# Fitting a helical minibinder to a YCII-related domain

A tyrosine projecting from a helix is the landmark of this site on the target, a YCII-related domain-containing protein. Beside that helix, a strand offers backbone groups and a proline ring. The binder is a helical miniprotein of 86 residues. Nothing here has been assayed: the structures and all effects on binding are a model's predictions.

Target sequence: MKYMLLIYSDENDWTQSELEKCYADSTKLTHELDANGQFLGAAPLHSVATATSVRVRDGKKLVTDGPFAETREQLGGYFLIDATDLDAAIAIAARLPSASKSTIEIRPIVELSSLPLDE

Starting binder: GSEEEEQEEQEEELRELMRARRDFVTFTFRFMRRRYGRRNRVARRQYESHIRQMRRQYEENRSSLSPEAQEEIEDMLDDMEDVLDE

Structure prediction before any mutation:
């Protein structure tokens, strides 16, 4: 089953040395996941200062600067994985270097083979 | 200890961060291109954005870096740009 690992962190909590280690450990994990056929993608996101939020209400486009949620920890990156079950996904998430300083939210992904396009 | 030792430690930390970031984002970009196709514009734009950010960080610190560190980081950034054309 595919799982999204959503990494929530306070971007102000990281030293340069911690970021280096985070990248290095993430690289090691991605190599191991890829070797096992479990890696489907990953990306760190830019600072929340670059975020833009868009809503449509009553046919009007509403655009605001910043993230949707006003929380101390904000979405900072993701991993996309294929794991046997949730227990396996938890084990992978616990290996993320950011798990010690942030929160990893695990969401199973709905598998859609295709959507009807001829309605 | 000394002011010189502190500057050498800071330079080494920046070089290590740059190498680690390059390794991670280059691997993920090559994976995305291999898995989802060479025309994956999102993966390409994200990789280009990492190069731009790393180049900006380098330029902000350039005057405090040894010639050896400058050469390594410039070569690293050039190598990353070459990956775009693979």
């Amino acid at each position: 089953m595919k799982y999204m690992l959503l990494i929530y962190s306070d971007e102000n909590d990281w030293t340069q040395s911690e970021l280096e280690k985070c990248y290095a450990d993430s690289t090691k994990l991605t190599h191991e996941l890829d070797a096992n056929g479990q890696f489907l993608g990953a990306a760190p996101l830019h600072s929340v200062a670059t975020a833009t939020s868009v809503r449509v209400r009553d046919g009007k486009k509403l655009v605001t600067d910043g993230p949707f949620a006003e929380t101390r920890e904000q979405l900072g990156g993701y991993f996309l994985i294929d794991a046997t079950d949730l227990d396996a996904a938890i084990a992978i998430a616990a290996r993320l270097p950011s798990a010690s300083k942030s929160t990893i939210e695990i969401r199973p992904i709905v598998e859609l083979s295709s959507l009807p396009l001829d309605e | 200890g000394s002011e010189e030792e502190e500057q050498e430690e800071q330079e080494e930390e920046l070089r290590e961060l740059m190498r680690a970031r390059r390794d991670f984002v280059t691997f993920t970009f090559r994976f995305m291109r291999r898995r989802y196709g060479r025309r994956n514009r999102v993966a390409r734009r994200q990789y280009e954005s990492h190069i731009r950010q790393m180049r900006r960080q380098y330029e902000e610190n350039r005057s405090s870096l040894s010639p050896e560190a400058q050469e390594e980081i410039e070569d690293m950034l050039d190598d990353m740009e070459d990956v775009l054309d693979e």

The landmark is target Tyr23, and Leu17, Arg21 and Phe24 of the binder's first helix gather around it. Further along, binder Phe27 and Phe31 lie against target Asp34 and Phe39, while binder Tyr36 reaches the strand at Leu40. The binder's second helix meets target Pro44 and His46. Each design is made from the best so far, which I call the working design.

## Along the target helix

Leu17Phe + Arg21Tyr + Thr28Phe + Tyr36Asn: predicted to be a far worse binder than the start. The model cannot place this variant reliably, so there are no new contacts to read. Beforehand, binder Leu17 and Arg21 both rest on target Tyr23, and binder Tyr36 hydrogen-bonds to the backbone of target Leu40. Added rings may crowd the interface, and asparagine may be too short to reach the strand, but no single edit can be blamed. The start remains the working design.

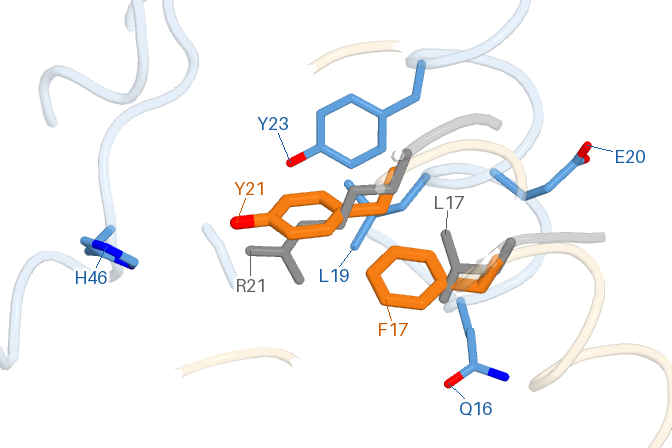
Leu17Phe and Arg21Tyr, with old side chains in gray, new ones in orange, and target Gln16, Leu19, Glu20, Tyr23 and His46 in blue. Only one of the repeated predictions is pictured each time, with dashes for its possible hydrogen bonds; the description keeps to bonds found in a majority of the models.

Phe27Tyr is expected, relative to the working design, to benefit binding. The phenylalanine lies against target Thr30, His31, Asp34 and Phe39. Tyrosine gives up Phe39 but stays on Thr30 and His31, and it hydrogen-bonds to Asp34. The likely advantage is that a carboxylate beside a nonpolar ring now has a polar partner. Tyr27 is carried forward.

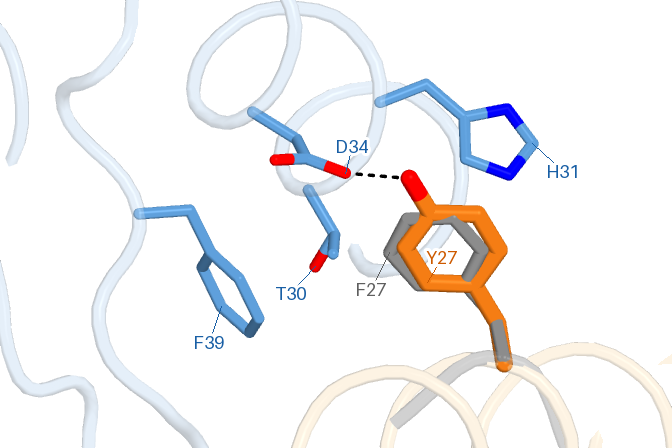
Phe27Tyr beside target Thr30, His31, Asp34 and Phe39.

In this model, Glu16Gly + Arg21Lys appears to leave the binder better at binding the target. Binder Glu16 sits against target Glu20, one negative charge beside another, and glycine all but withdraws from that contact. Binder Lys21 rests on target Tyr23 as the arginine does, while binder Gln53 loses its hydrogen bond to target His46. Relief of repulsion is the natural reading, although the edits are not tested apart. Both join the working design.

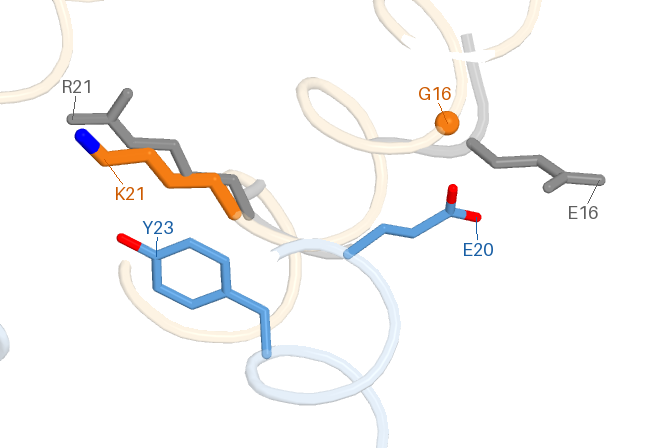
Arg21Lys and Glu16Gly with target Glu20 and Tyr23.

## Around the strand's proline

Gln46His: probably a neutral change, by the prediction. This glutamine on the binder's second helix has no lasting contact with the target. Histidine lies on target Ala43 and hydrogen-bonds to the backbone of Pro44, and binder His50 gains contact with target His46. The added contacts do not explain the flat result, and the edit is set aside.

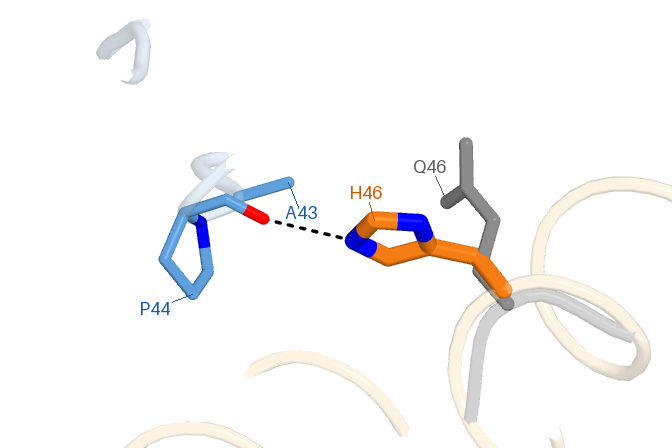
Gln46His next to target Ala43 and Pro44.

Gln46His + Gln53Ser is likely, relative to the working design, to be neutral for predicted binding. The new histidine again finds target Ala43 and Pro44, whereas the short serine only grazes target His46, on which binder Gln53 rests. Since the histidine alone is neutral too, that glutamine contact seems to matter little here. Neither edit is kept.

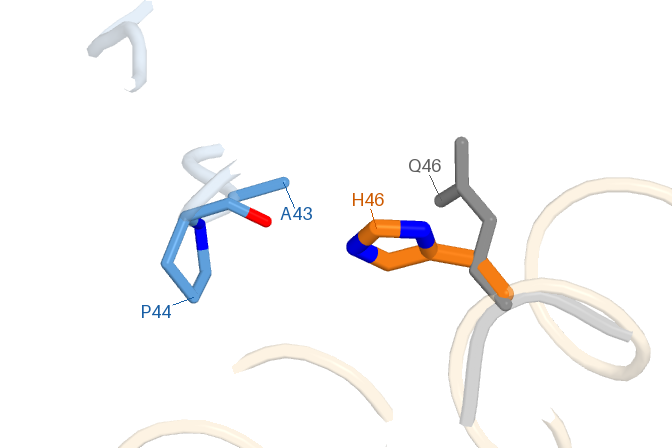
Gln46His, from the paired edits, with target Ala43 and Pro44.

In this model, Phe24Trp + Arg35Leu + His50Leu + Gln57Asn appears to leave the binder far worse at binding. Binder Phe24 bridges helix and strands, touching target Tyr23, Ser26, Thr27, Pro44 and Phe79. Tryptophan keeps these, adds target Ala42 and Ala43, and hydrogen-bonds to Thr30, but binder Val25 comes off target Pro44. Binder Leu50 still meets that proline, while positions 35 and 57 lose glancing contacts. The larger ring may wedge the surfaces apart, though the other edits could share the blame. The working design stands.

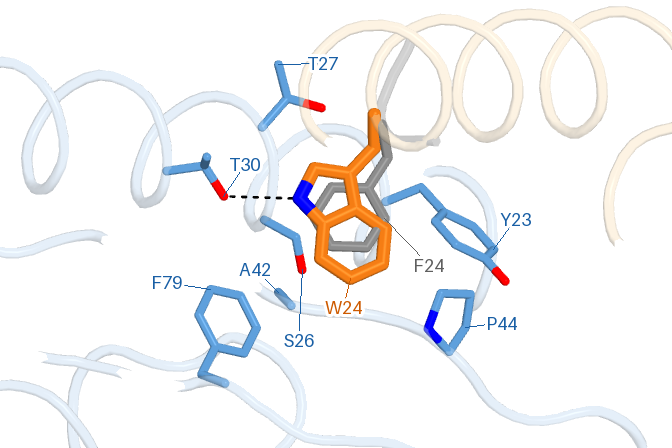
Phe24Trp among target Tyr23, Ser26, Thr27, Thr30, Ala42, Pro44 and Phe79.

## The two ends of the site

Glu13Ala + Pro67Arg: probably no change in modelled binding. Binder position 13 only brushes target Gln16 and Glu20 with either side chain, and position 67, on the third helix, has no persistent contact before or after. Such peripheral positions plausibly have little to offer, and the pair is not adopted.

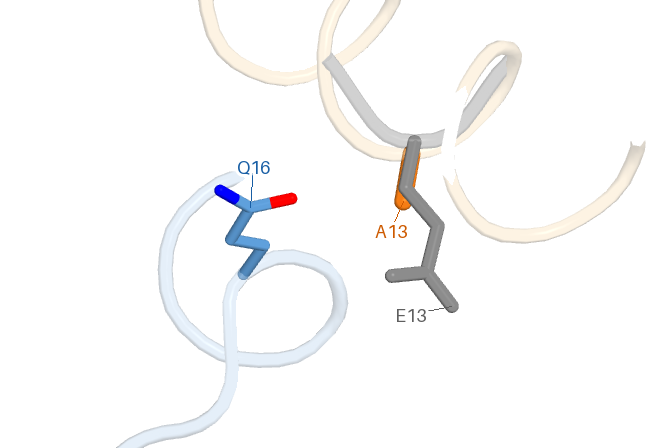
Glu13Ala near target Gln16.

Leu14Val + Tyr27Gln + Met32Ile + Arg35Ala is expected to be strongly detrimental to binding relative to the working design. Binder Gln27 hydrogen-bonds to target Thr30, His31 and the backbone of Thr27, but the ring and its bond to target Asp34 are gone. Binder positions 32 and 35 lose their light touch on the strand around target Leu40, and position 14 stays marginal. I suspect that flexible polar contacts are a poor substitute for a seated ring, though this design does not isolate that effect. The edits are dropped.

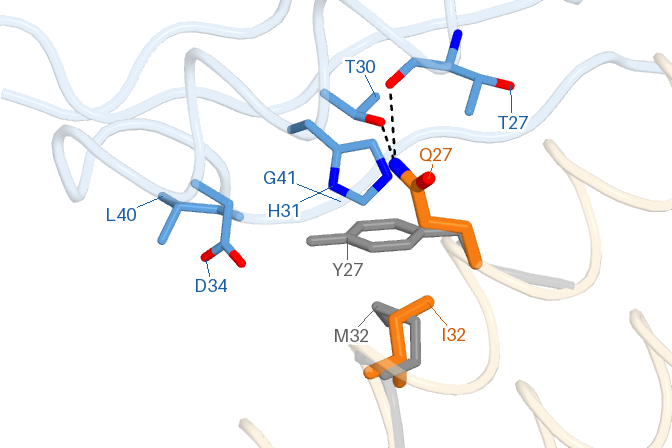
Tyr27Gln and Met32Ile with target Thr27, Thr30, His31, Asp34, Leu40 and Gly41.

In this model, Tyr36Val appears to weaken binding. The tyrosine hydrogen-bonds to the backbone of target Leu40, whereas valine, short and without a hydroxyl, makes no stable contact. Binder Thr28 settles onto target Ala42, evidently without making up the loss. As a lone edit, this is good evidence that reaching the strand matters, and Tyr36 stays.

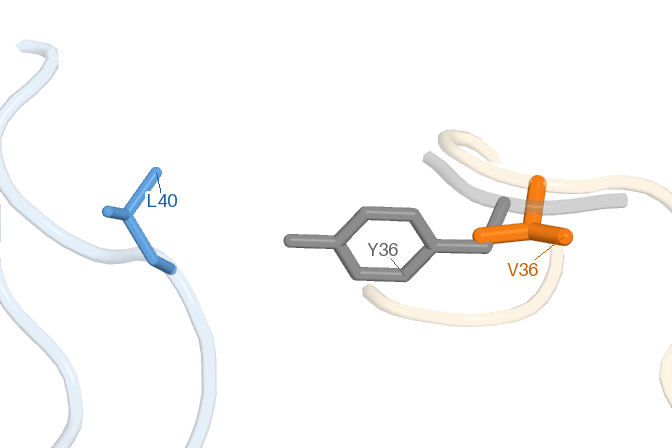
Tyr36Val beside target Leu40.

Arg34Tyr + Ser49Thr: probably a worse binder, as computed. Binder Arg34 forms a salt bridge with target Asp34, and the tyrosine replacing it finds no regular partner. Binder Thr49 still touches target His46 but lacks the serine's hydrogen bond. Either polar loss could account for the decline, and neither edit is retained.

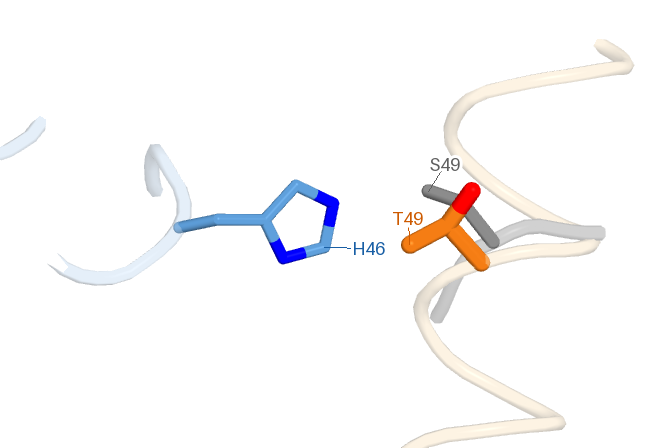
Ser49Thr beside target His46.

## The centre and its surroundings

Glu13Thr + Phe24Glu + Tyr36Ile + His50Thr is predicted to be highly detrimental to binding compared with the working design. No dependable arrangement of the complex emerges, so we can only reason from what is removed: the central ring, the hydroxyl that reaches target Leu40, and the histidine on target Pro44. A carboxylate near target Pro44 and Phe79 should be costly to bury, but its share is unknown. The working design is unchanged.

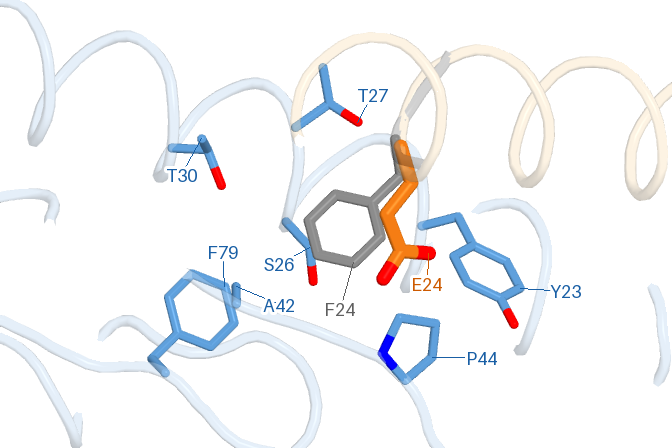
Phe24Glu, laid onto the earlier design's pose, with target Tyr23, Ser26, Thr27, Thr30, Ala42, Pro44 and Phe79.

In this model, Gly1Ser + Ser2Thr + Met18Phe + Glu72Asp appears to leave the binder no better or worse at binding. None of these binder positions holds a contact with the target before or after, which fits the result. Even position 18, next to the well-engaged Leu17, offers the new ring no partner. The edits are left behind.

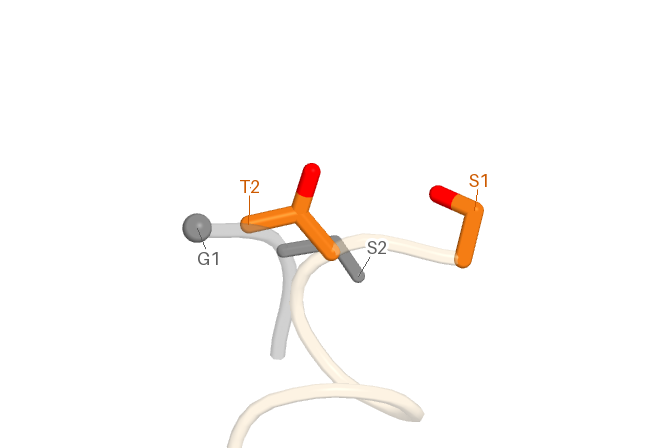
Gly1Ser and Ser2Thr, with the old binder laid onto the new pose and no target residue near enough to draw.

Glu13Ala + Val25Leu + Thr28Val + Gln46His: probably a better binder, according to the prediction. Binder Leu25 takes over the valine's contact with target Pro44, and binder Val28, like the threonine, just grazes target Phe39 and Ala42. Binder Ala13 remains peripheral. Binder His46 again engages target Ala43 and the Pro44 backbone, while binder His50 gains target His46.

Gln46His and Glu13Ala have each appeared in neutral designs, so it is tempting to credit a more hydrophobic surface at positions 25 and 28. Their contacts hardly change, however, and the gain may need the combination. All four edits enter the working design.

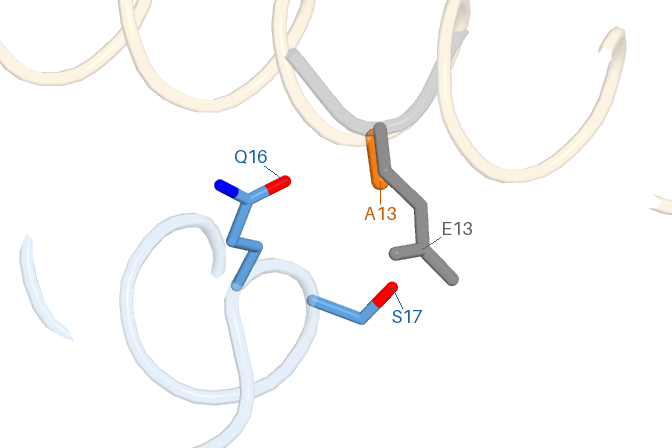
Glu13Ala near target Gln16 and Ser17.

Leu14Arg + Phe24Leu + His50Arg + Gln53Ser is likely, relative to this working design, to be very detrimental to predicted binding. Binder Leu24 holds the target helix but falls short of Pro44 and Phe79. Binder Arg50 hydrogen-bonds to target Tyr23, abandoning the histidine's packing and backbone bond at Pro44. Binder positions 49 and 53 loosen on target His46, and position 14 remains marginal. Together these suggest a failing grip on the strand side, and nothing is carried forward.

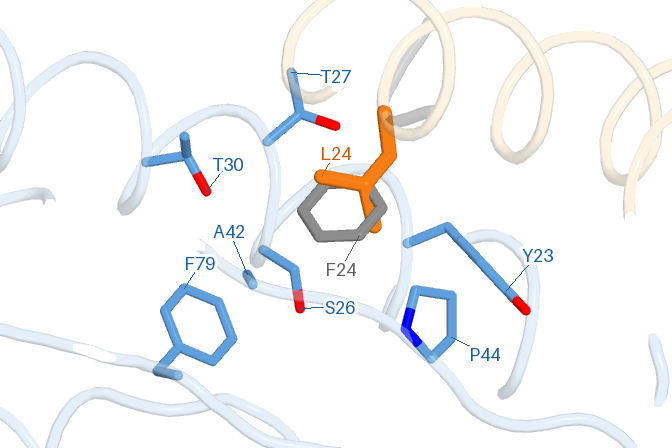
Phe24Leu among target Tyr23, Ser26, Thr27, Thr30, Ala42, Pro44 and Phe79.

## The tyrosine flank and beyond

In this model, Leu14Gly + Ala20Met appears to leave the binder worse at binding. The backbone of binder Gly14 hydrogen-bonds to target Gln16, which the leucine only brushes. Binder Met20 extends the alanine's contact with target Glu20 to Tyr23 and Ala24, but binder Ser49 loses its packing against target His46. The local gains do not explain the decline; perhaps glycine destabilizes the helix, or methionine tilts the binder. The pair is discarded.

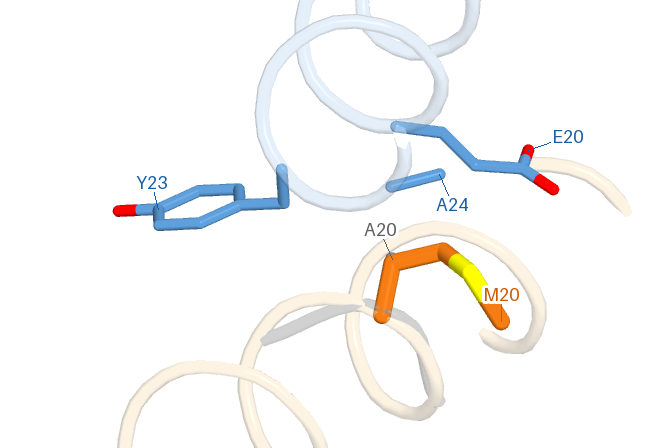
Ala20Met with target Glu20, Tyr23 and Ala24.

Gly16Arg + Leu17Lys + Lys21Ile + Phe31Ile: a far worse binder, the model predicts. Binder Arg16 gains a salt bridge to target Glu20, and binder Ile21 stays on target Tyr23. Yet binder position 17 loses that tyrosine, and position 31 loses target Leu40. The hydrogen bonds from binder Tyr27, Tyr36 and His46 disappear, while binder Leu14 closes on target Gln16. This looks like a shift of the whole binder that a favorable charge pair cannot offset, with no one edit clearly responsible. The working design holds.

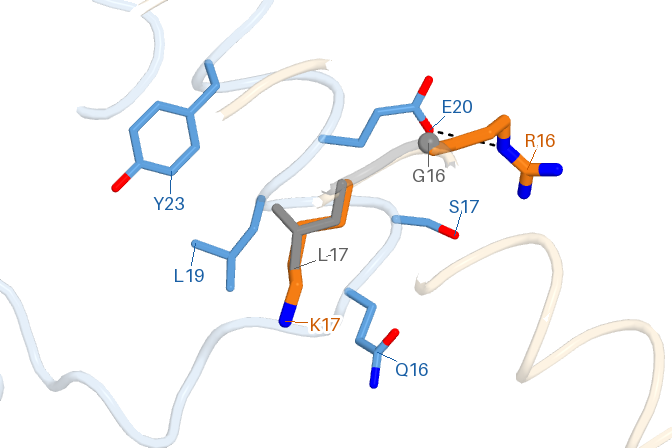
Leu17Lys and Gly16Arg with target Gln16, Ser17, Leu19, Glu20 and Tyr23.

Ala69Gly is expected to be neutral for binding relative to the working design. Neither residue, on the binder's third helix, keeps any contact with the target. Binder Ala20 picks up target Tyr23 to no evident effect, and the edit is not taken.

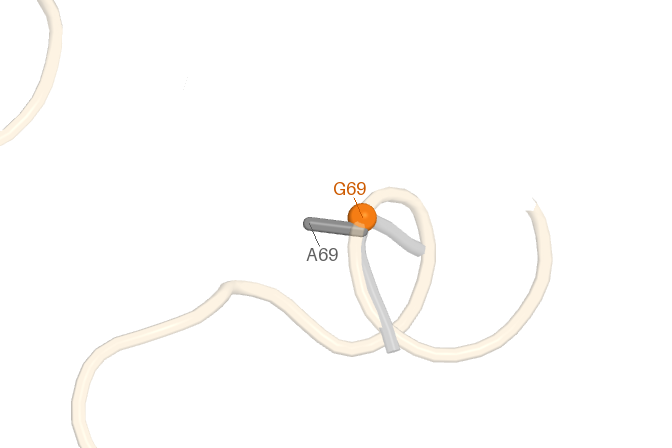
Ala69Gly, with no target residue close enough to draw.

## What the target asks of a binder

The best design overall is the start with Glu13Ala + Glu16Gly + Arg21Lys + Val25Leu + Phe27Tyr + Thr28Val + Gln46His. It is predicted to bind far better than the start, with a confidently modelled interface.

Final binder: GSEEEEQEEQEEALRGLMRAKRDFLTYVFRFMRRRYGRRNRVARRHYESHIRQMRRQYEENRSSLSPEAQEEIEDMLDDMEDVLDE

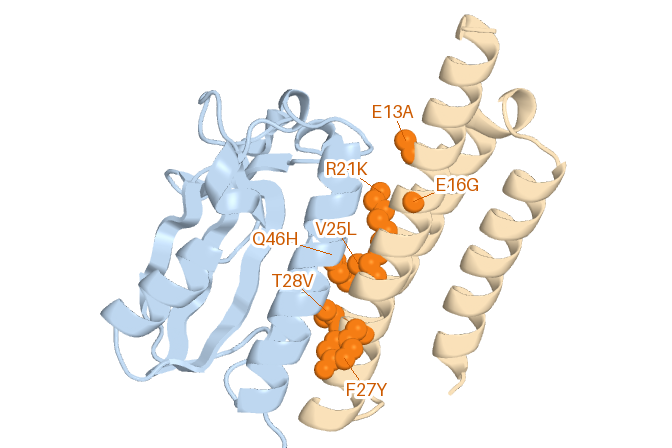
The whole final complex, with the target pale blue, the binder pale orange and side chains that differ from the start as orange spheres.

The predictions favor a hydrophobic face on the first helix that spans the target's helix and strand. At its centre is binder Phe24, reaching from target Tyr23 to Pro44 and Phe79. Every design with a larger, smaller or charged residue there fares far worse, though always alongside other edits. Around it, the best design has Leu17 and Lys21 on target Tyr23, a small Ala20, Leu25 on target Pro44, and Phe31 on target Phe39 and Leu40.

They also favor polar groups with the reach to meet specific partners. The clearest cases are binder Tyr27, bonding to target Asp34, and binder Tyr36, bonding to the backbone of target Leu40. Less direct evidence supports binder Arg34 opposite target Asp34, binder Ser49 at target His46, and binder His50 at target Pro44.

The model argues against an acid facing target Glu20, against shortening the aromatic anchors, and against adding several bulky residues to the interface at once. Extra contacts alone are a poor guide to predicted binding, especially when they come at the cost of the hold on the strand.